Nanobody mutations at a helical site on RecX

Target, the regulatory protein RecX from Gammaproteobacteria (possibly a single domain of it): SADPKRWIRVTAPVLATCQALQQEGLSPELIERIFDEAQIDWFEHAFDTHQRRFANHPITDNKDKARQLRFLQYRGFNAEECFSAIERHQAQYKE

Starting nanobody (VHH), 113 residues: DVQLQASGGGSVQAGGSLRLSCVASQNIIGPYILGWYRQVPGSQRERVALIVYDYTEYAGSVEGRFTISRDNAKNSIYLQMNNLKPEDSAVYYCRAFADGDYWGQGTQVTVSS

The predicted pose of the binder on its target:
């Protein structure tokens, strides 16, 4: 079959999961089908990825914000997804 | 970091049922490999079931008797265990893996004849 990851959007968590599934014995074709059929919500994925690292790290200034955005960018998320995750994070502390 | 809290274990007669629960401290609806493992003292931990999005897979010894599922709204993973046998007795651990590897503390299941 074709390269199973050529048309799949790759973020660091997706890549790690694909590699782990191969180690569990799943074929590249099955892994491709799993992700193709998943209809991934990339905005939720970005927020989940952010929270794993920064859930206990409120943004207190622009330097904090930039650091948390860069973390998501380096993991393969686009600008809209990164900003959405940050806004949701900030909303948790709005009260 | 994701913290996982497992519960639902207990003692039951052979043929009985138990439902294990595992609650995550954060949203786990991304590309996680979610699973249940079990371990008997002196043996290696073995995979019982996994779920990735809608895909599920089971160890041959539990297929048809156990069902893994999840409830994303409650950040929870479940293992429904039916027709339990004494050989199912073990500590059961939930696991969430993506680019980090997270384990629950375990919950004891004891099945008596």
């Amino acid at each position: 079959s074709a390269d199973p990851k050529r048309w799949i959007r790759v973020t660091a968590p997706v890549l790690a999961t694909c590699q782990a599934l191969q180690q569990e014995g799943l074929s590249p074709e099955l892994i491709e089908r799993i992700f193709d059929e998943a209809q991934i919500d990339w905005f939720e994925h970005a927020f989940d990825t952010h929270q794993r690292r920064f859930a206990n790290h409120p943004i207190t200034d622009n330097k904090d914000k930039a650091r948390q955005l860069r973390f998501l960018q380096y993991r393969g998320f686009n600008a809209e997804e990164c900003f959405s995750a940050i806004e949701r994070h900030q909303a948790q502390y709005k009260e | 970091d994701v913290q996982l809290q497992a519960s639902g274990g207990g003692s039951v007669q052979a043929g009985g049922s138990l439902r294990l629960s595992c609650v995550a401290s954060q949203n786990i609806i991304g590309p996680y490999i979610l699973g249940w493992y079990r371990q008997v003292p002196g043996s290696q931990r073995e995979r019982v079931a996994l779920i990735v999005y809608d895909y599920t897979e089971y160890a041959g010894s539990v297929e048809g008797r156990f069902t893994i599922s999840r409830d994303n709204a409650k950040n929870s993973i479940y293992l429904q265990m039916n027709n339990l046998k004494p050989e199912d007795s073990a500590v059961y651990y939930c696991r969430a893996f993506a680019d980090g590897d997270y384990w629950g503390q375990g919950t004891q299941v004891t099945v008596s004849s």

The site was mostly helical. RecX offered a largely nonpolar stretch from Ala12 to Leu21 and a hydrophobic patch formed by Leu26, Leu30, Ile34, Phe35, Ala38 and Ile40, along with the charged residues Glu24, Asp48, Arg52 and Arg75. The nanobody's CDR2 covered the patch, while CDR1 and CDR3 shared the surface around target Pro13 and Arg52.

All structures and binding effects here were computed, and would have to be confirmed by experiment. Residues are numbered sequentially along each chain, without an antibody numbering scheme. Every mutation was made in the nanobody, on the best design up to that point, called the parent sequence.

Benchmarked against the starting sequence, the Ile29Asn mutant ranked higher for predicted binding and became the parent sequence. In CDR1, Ile29 had made no stable contact, and the asparagine only grazed target Asp48 and Arg52. A polar amide may have suited these charged neighbours better, though the contacts explained little, since binder Asp99 also lost its salt bridge to target Arg52.

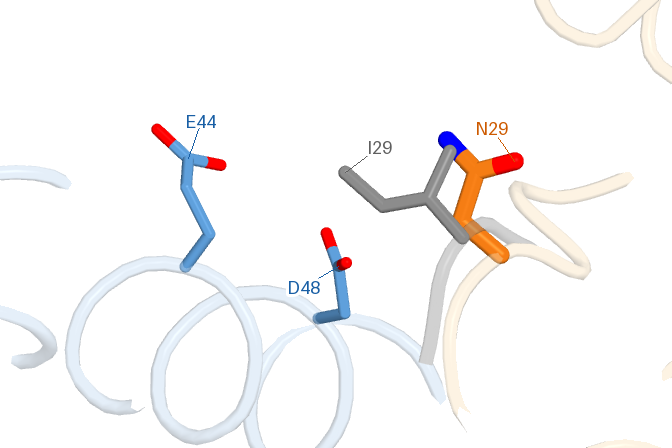
Ile29Asn beside target Glu44 and Asp48, with the old side chain in gray, the new one in orange and target residues in blue. Throughout, dashed lines are the polar contacts of just the one model drawn; the text goes by what most predictions agree on, which may be fewer bonds.

The Ala98Asn mutant's computed affinity seemed about the same as that of the parent sequence, so it was not kept. This CDR3 alanine had brushed target Pro13, Ala16 and Thr17, whereas asparagine rested against Pro13 and hydrogen-bonded to Thr17. The new bond may only have repaid the cost of stripping water from the amide.

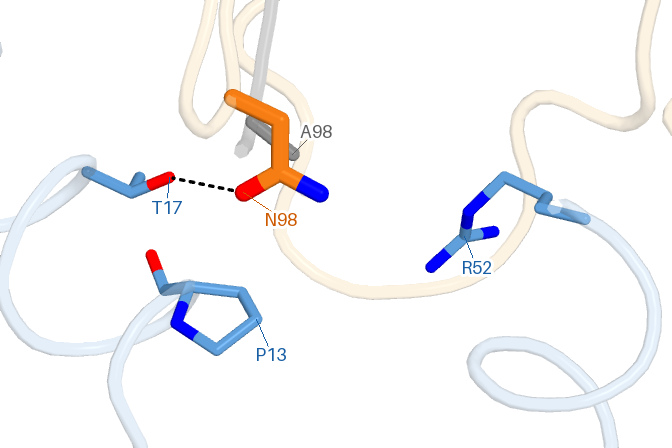
Ala98Asn with target Pro13, Thr17 and Arg52.

With Tyr53His + Tyr55Ser, affinity was predicted to decrease sharply, and the pair was dropped. In CDR2, Tyr53 had lain against target Phe35, Ala38 and Ile40, and Tyr55 against target Leu26, Leu30 and Ile34. The mutant could not be placed reliably on RecX. Smaller, more polar side chains presumably covered the hydrophobic patch poorly, but their separate effects were unknown.

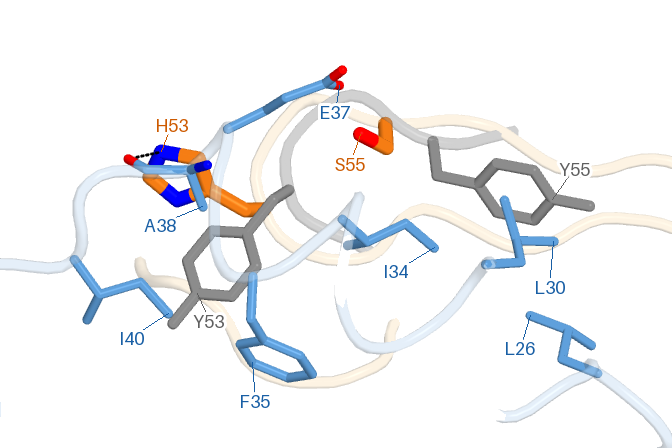
Tyr53His + Tyr55Ser with target Leu26, Leu30, Ile34, Phe35, Glu37, Ala38 and Ile40.

The modelled consequence of Val52Leu + Tyr53Leu was weakened binding, and the parent sequence stood. In CDR2, Leu52 kept valine's contacts with target Leu21 and Ile34 and added Phe35, while binder Leu53 traded target Ile40 for Ile34. Binder Pro31 and Arg47 also lost packing against target Pro13 and Glu24, respectively. Both replacements were hydrophobic, which suggested that shape mattered here too.

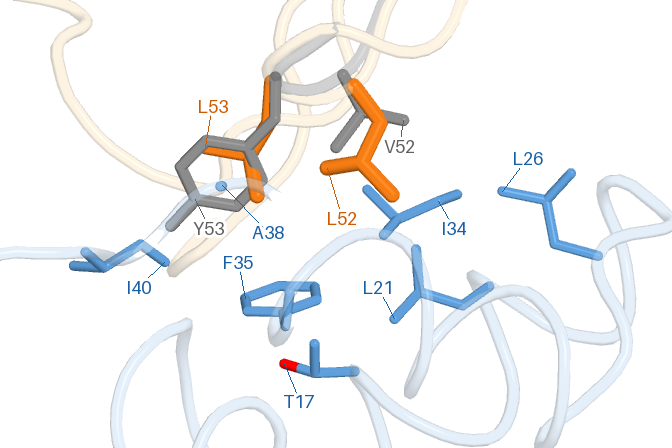
Val52Leu + Tyr53Leu among target residues including Leu21, Ile34, Phe35, Ala38 and Ile40.

Pro31Glu left predicted affinity roughly as it was and was not carried forward. The CDR1 proline had nestled among target Pro13, Val14, Phe35 and His45. Glutamate gave up Val14 and Phe35, kept the backbone hydrogen bond to target Thr17 and formed a salt bridge with target Arg52, which lost its hydrogen bond to binder Tyr32. The gains and losses apparently cancelled.

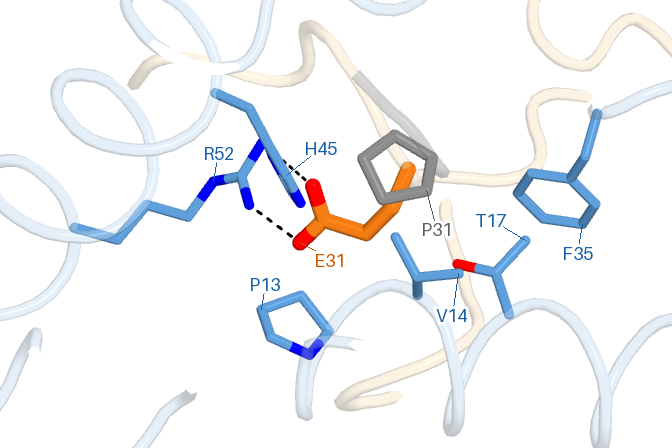
Pro31Glu with target Pro13, Val14, Thr17, Phe35, His45 and Arg52.

For the Tyr32Trp mutant, binding was expected to improve, and it became the parent sequence. Tryptophan lost the tyrosine's hydrogen bond to target Arg52 but still lay against that residue. Elsewhere in CDR1, Asn27 and Asn29 gained hydrogen bonds to target Asp48, and Pro31 gained packing against target Thr17. The broader ring may have partnered arginine's positive charge better, or helped to settle the loop.

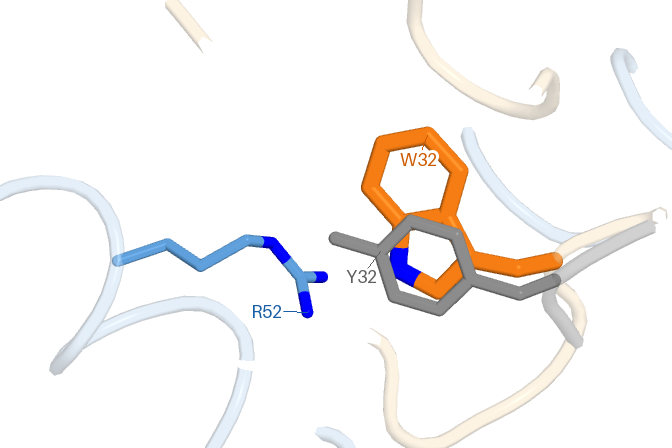
Tyr32Trp beside target Arg52.

Set against the parent sequence, Tyr53Asn ranked lower for computed binding and was discarded. Of the tyrosine's target partners, Phe35, Ala38 and Ile40, asparagine retained only Ala38. A short polar side chain was probably unable to span this nonpolar surface.

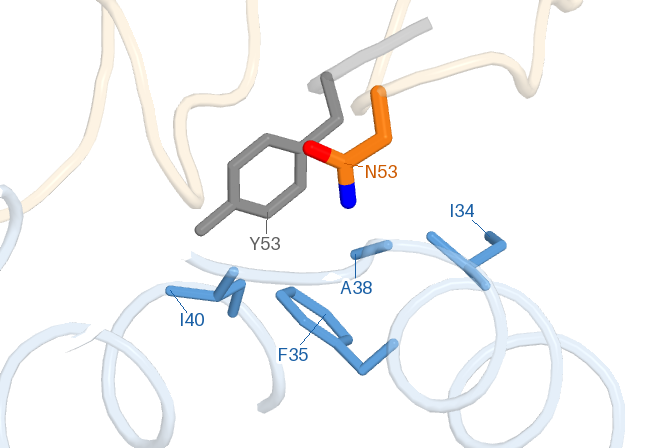
Tyr53Asn with target Ile34, Phe35, Ala38 and Ile40.

The predicted affinity of Tyr53Phe appeared much the same as that of the parent sequence, which was retained. Phenylalanine reached target Phe35, Ala38 and Ile40 just as tyrosine had, implying that the ring did the work and the hydroxyl was dispensable.

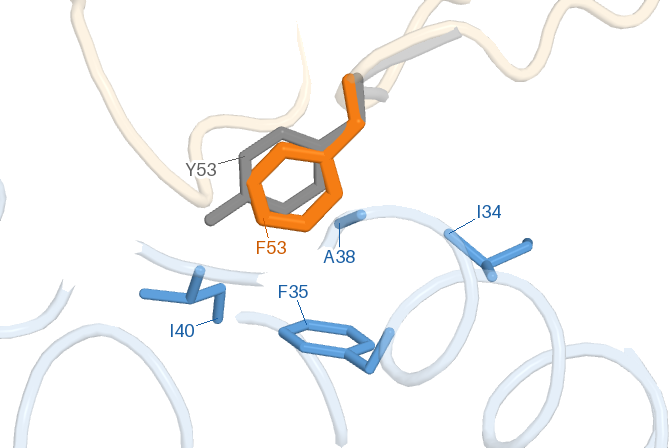
Tyr53Phe with target Ile34, Phe35, Ala38 and Ile40.

With Tyr53Phe + Asp99Glu, affinity was predicted to increase, and both mutations entered the parent sequence. Binder position 53 kept its contacts. In CDR3, Glu99 preserved aspartate's packing against target Pro13 and its salt bridge to Arg75, while adding contact with Ala16 and a salt bridge to Arg52. Binder Asn27 and Asn29 lost hydrogen bonds. Because Tyr53Phe alone had been neutral, the gain pointed to glutamate, whose extra methylene plausibly brought its charge within easier reach of the arginines.

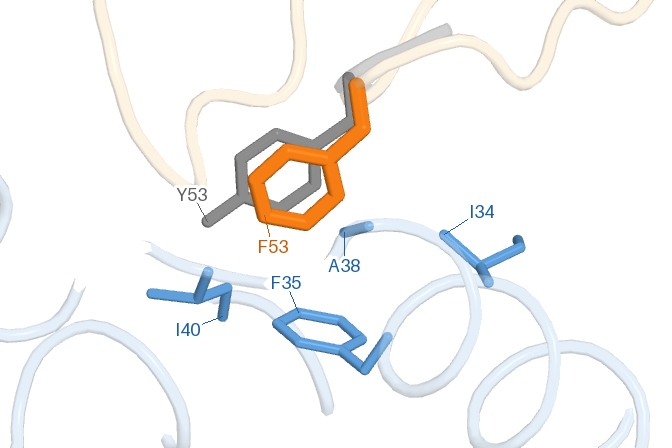
Tyr53Phe, from Tyr53Phe + Asp99Glu, with target Ile34, Phe35, Ala38 and Ile40.

The computed consequence of Ala98Asn + Tyr102Phe was strengthened binding, and this CDR3 pair was carried forward. Where Ala98 had only skimmed target Arg52, asparagine packed against target Pro13 and hydrogen-bonded to its backbone, to Thr17 and to Arg52. Binder Phe102 lightly touched Arg52, whereas the tyrosine had made no lasting contact. Binder Tyr37 and Arg47 lost hydrogen bonds to target Glu24. The new network was a plausible source of the gain, but Ala98Asn had been neutral in an earlier background and Tyr102Phe was never tried alone, so neither could be given the credit.

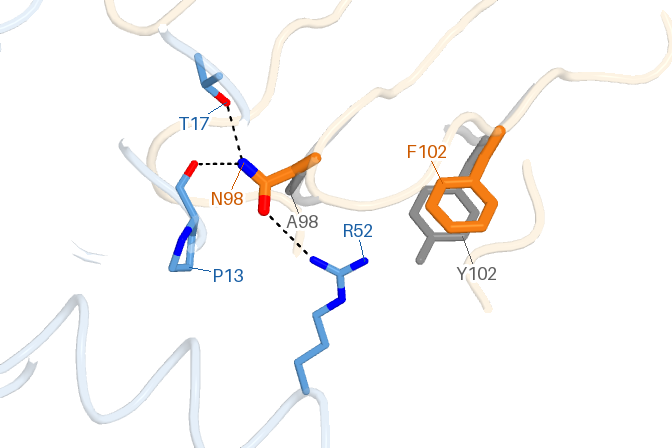
Ala98Asn + Tyr102Phe with target Pro13, Thr17 and Arg52.

Trp32Gly + Glu99Asp weakened predicted affinity and was set aside. Glycine removed the ring that had rested on target Arg52, and neighbouring binder Pro31 lost packing against target Pro13 and Thr17. Aspartate kept the salt bridge to target Arg75 but no longer reached Ala12. A looser CDR1 and a shorter acid could both have contributed.

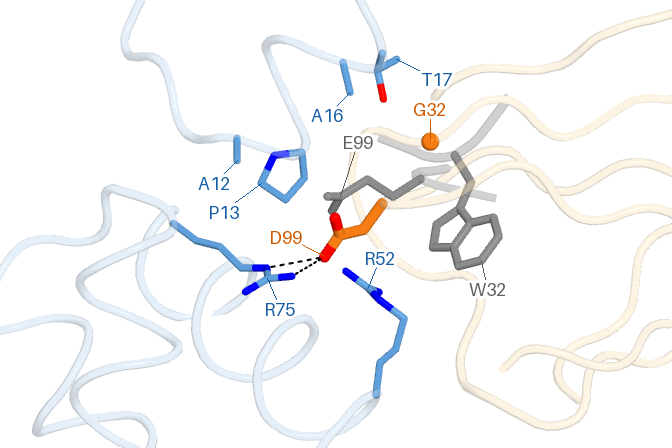
Trp32Gly + Glu99Asp with target Ala12, Pro13, Ala16, Thr17, Arg52 and Arg75.

For the Pro31Met + Asn98Gly mutant, modelled binding deteriorated greatly, so the parent sequence was unchanged. Methionine lost all of proline's contacts and merely grazed target Arg52, while glycine made none of asparagine's hydrogen bonds. Binder Trp32 moved from target Arg52 onto Pro13, Val14 and Thr17, suggesting a rearranged interface.

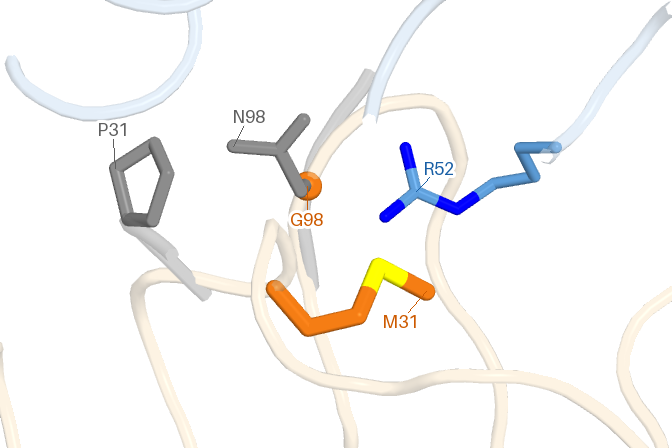
Pro31Met + Asn98Gly near target Arg52, with the old binder laid onto the new pose.

Compared with the parent sequence, Asn27His + Glu99Tyr ranked lower for predicted binding and was not adopted. In CDR1, histidine lost asparagine's hydrogen bond to target Asp48. Binder Tyr99 lay against target Ala12, Pro13 and Ala16 and made a backbone hydrogen bond to Arg52, but could not form the Arg75 salt bridge. Binder Asn98 also let go of target Pro13 and Thr17. The added contacts apparently did not make up for these losses.

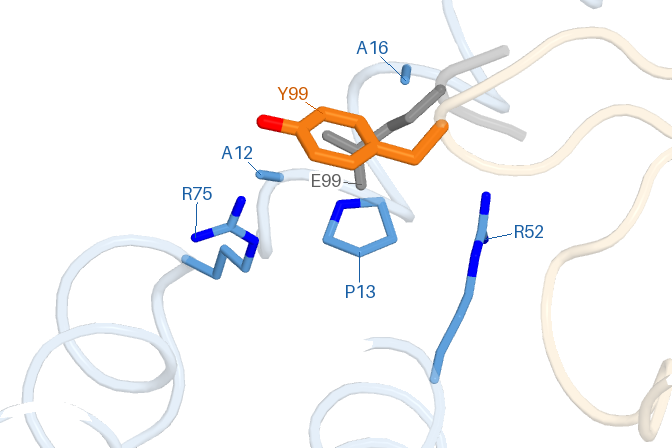
Glu99Tyr, from Asn27His + Glu99Tyr, with target Ala12, Pro13, Ala16, Arg52 and Arg75.

The Pro31Met mutant's computed affinity appeared far lower than that of the parent sequence, and it was dropped. Methionine found no stable partner, and binder Trp32 again left target Arg52 for the surface proline had occupied. This mutation was therefore enough to disrupt the modelled interface even with binder Asn98 present. Since glutamate had been tolerated here earlier, loss of the proline ring was probably not the whole explanation. Glutamate's salt bridge may have compensated, or the later parent sequence may have depended more on proline.

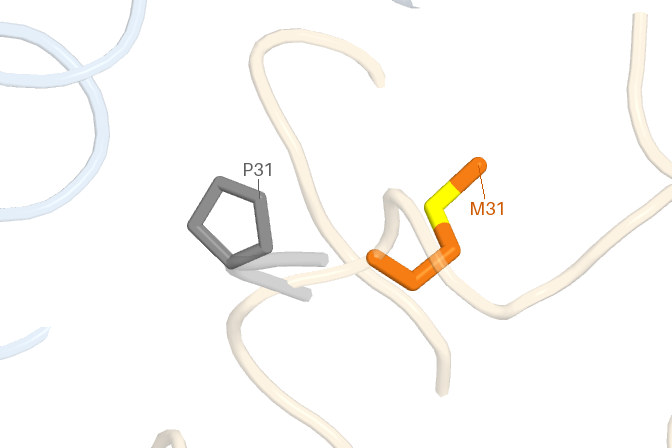
Pro31Met, with the old binder laid onto the new pose and no target residue close enough to be drawn.

With Val52Thr + Glu99Asp, affinity was expected to fall steeply, and neither mutation was kept. Threonine resembles valine in shape, yet made only glancing contact with target Leu21 and Ile34, perhaps because its hydroxyl was ill suited to nonpolar neighbours. Aspartate held the salt bridge to target Arg75 but shifted from Ala12 and Pro13 to Ala16, and binder Asn98 lost its contacts with target Pro13 and Thr17. The loss could not be assigned to either mutation alone.

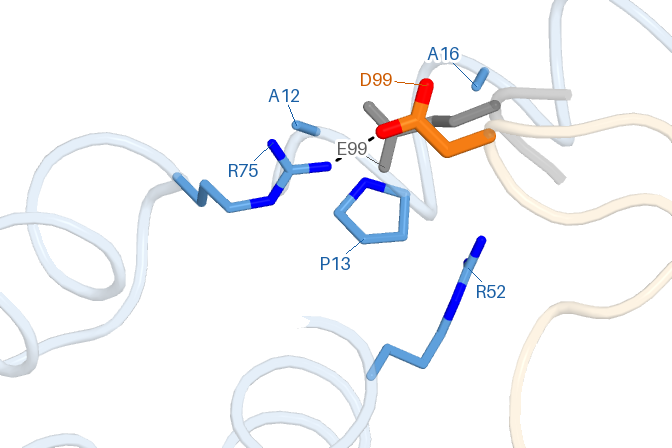
Glu99Asp, from Val52Thr + Glu99Asp, with target Ala12, Pro13, Ala16, Arg52 and Arg75.

The predicted consequence of Glu99Gln was greatly weakened binding, and glutamate stayed. Glutamine still packed against target Ala12 and Pro13, but the salt bridge to Arg75 disappeared, as did a hydrogen bond from binder Asn98 to target Arg52. With size and packing preserved, the missing negative charge was the likeliest cause.

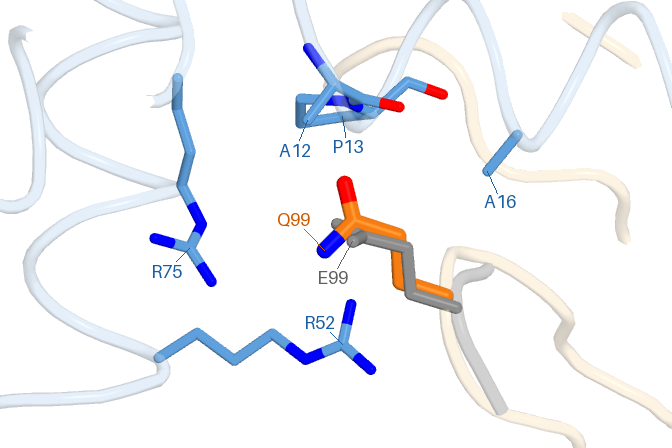
Glu99Gln with target Ala12, Pro13, Ala16, Arg52 and Arg75.

The best design overall carried Ile29Asn + Tyr32Trp + Tyr53Phe + Ala98Asn + Asp99Glu + Tyr102Phe. It ranked far above the starting nanobody for predicted binding, and its interface was modelled with confidence.

Final sequence: DVQLQASGGGSVQAGGSLRLSCVASQNINGPWILGWYRQVPGSQRERVALIVFDYTEYAGSVEGRFTISRDNAKNSIYLQMNNLKPEDSAVYYCRAFNEGDFWGQGTQVTVSS

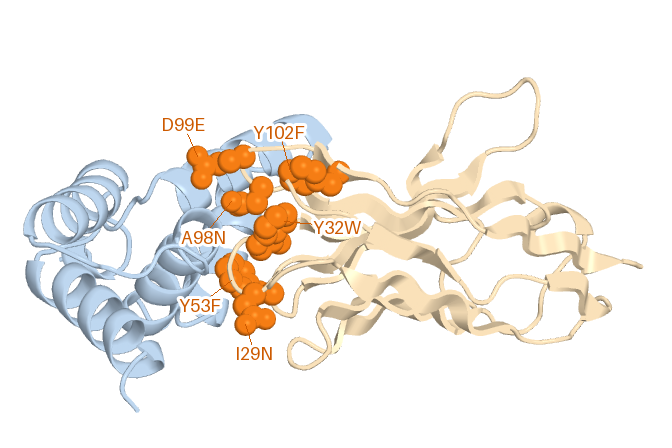
The whole final complex, with RecX in pale blue, the nanobody in pale orange and the side chains that differ from the start as orange spheres.

Taken together, the predictions favored a binder that fitted RecX's nonpolar surfaces closely and paired with its charges. In CDR1, that meant Pro31 seated among target Pro13, Val14, Thr17, Phe35 and His45, tryptophan at position 32 against target Arg52, and asparagine over isoleucine at position 29. In CDR2, they favored compact, nonpolar Val52 and either phenylalanine or tyrosine at position 53, with Tyr55 covering more of the hydrophobic patch. In CDR3, they favored both the charge and the reach of Glu99 opposite target Arg75, with hydrogen-bonding Asn98 accompanied by Phe102. Binder Ile33 and Phe97 added packing, and binder Arg47 and Arg95 formed salt bridges with target Glu24, but these positions were never varied.

The predictions argued against removing the charge at binder position 99, placing methionine at 31 or putting a short polar residue at 53. Glycine at 32, leucine or threonine at 52 and serine at 55 also looked unfavorable, though only on the evidence of double mutants. Added contacts did not by themselves ensure better predicted binding, and a mutation that was neutral alone could still belong to a favored pair.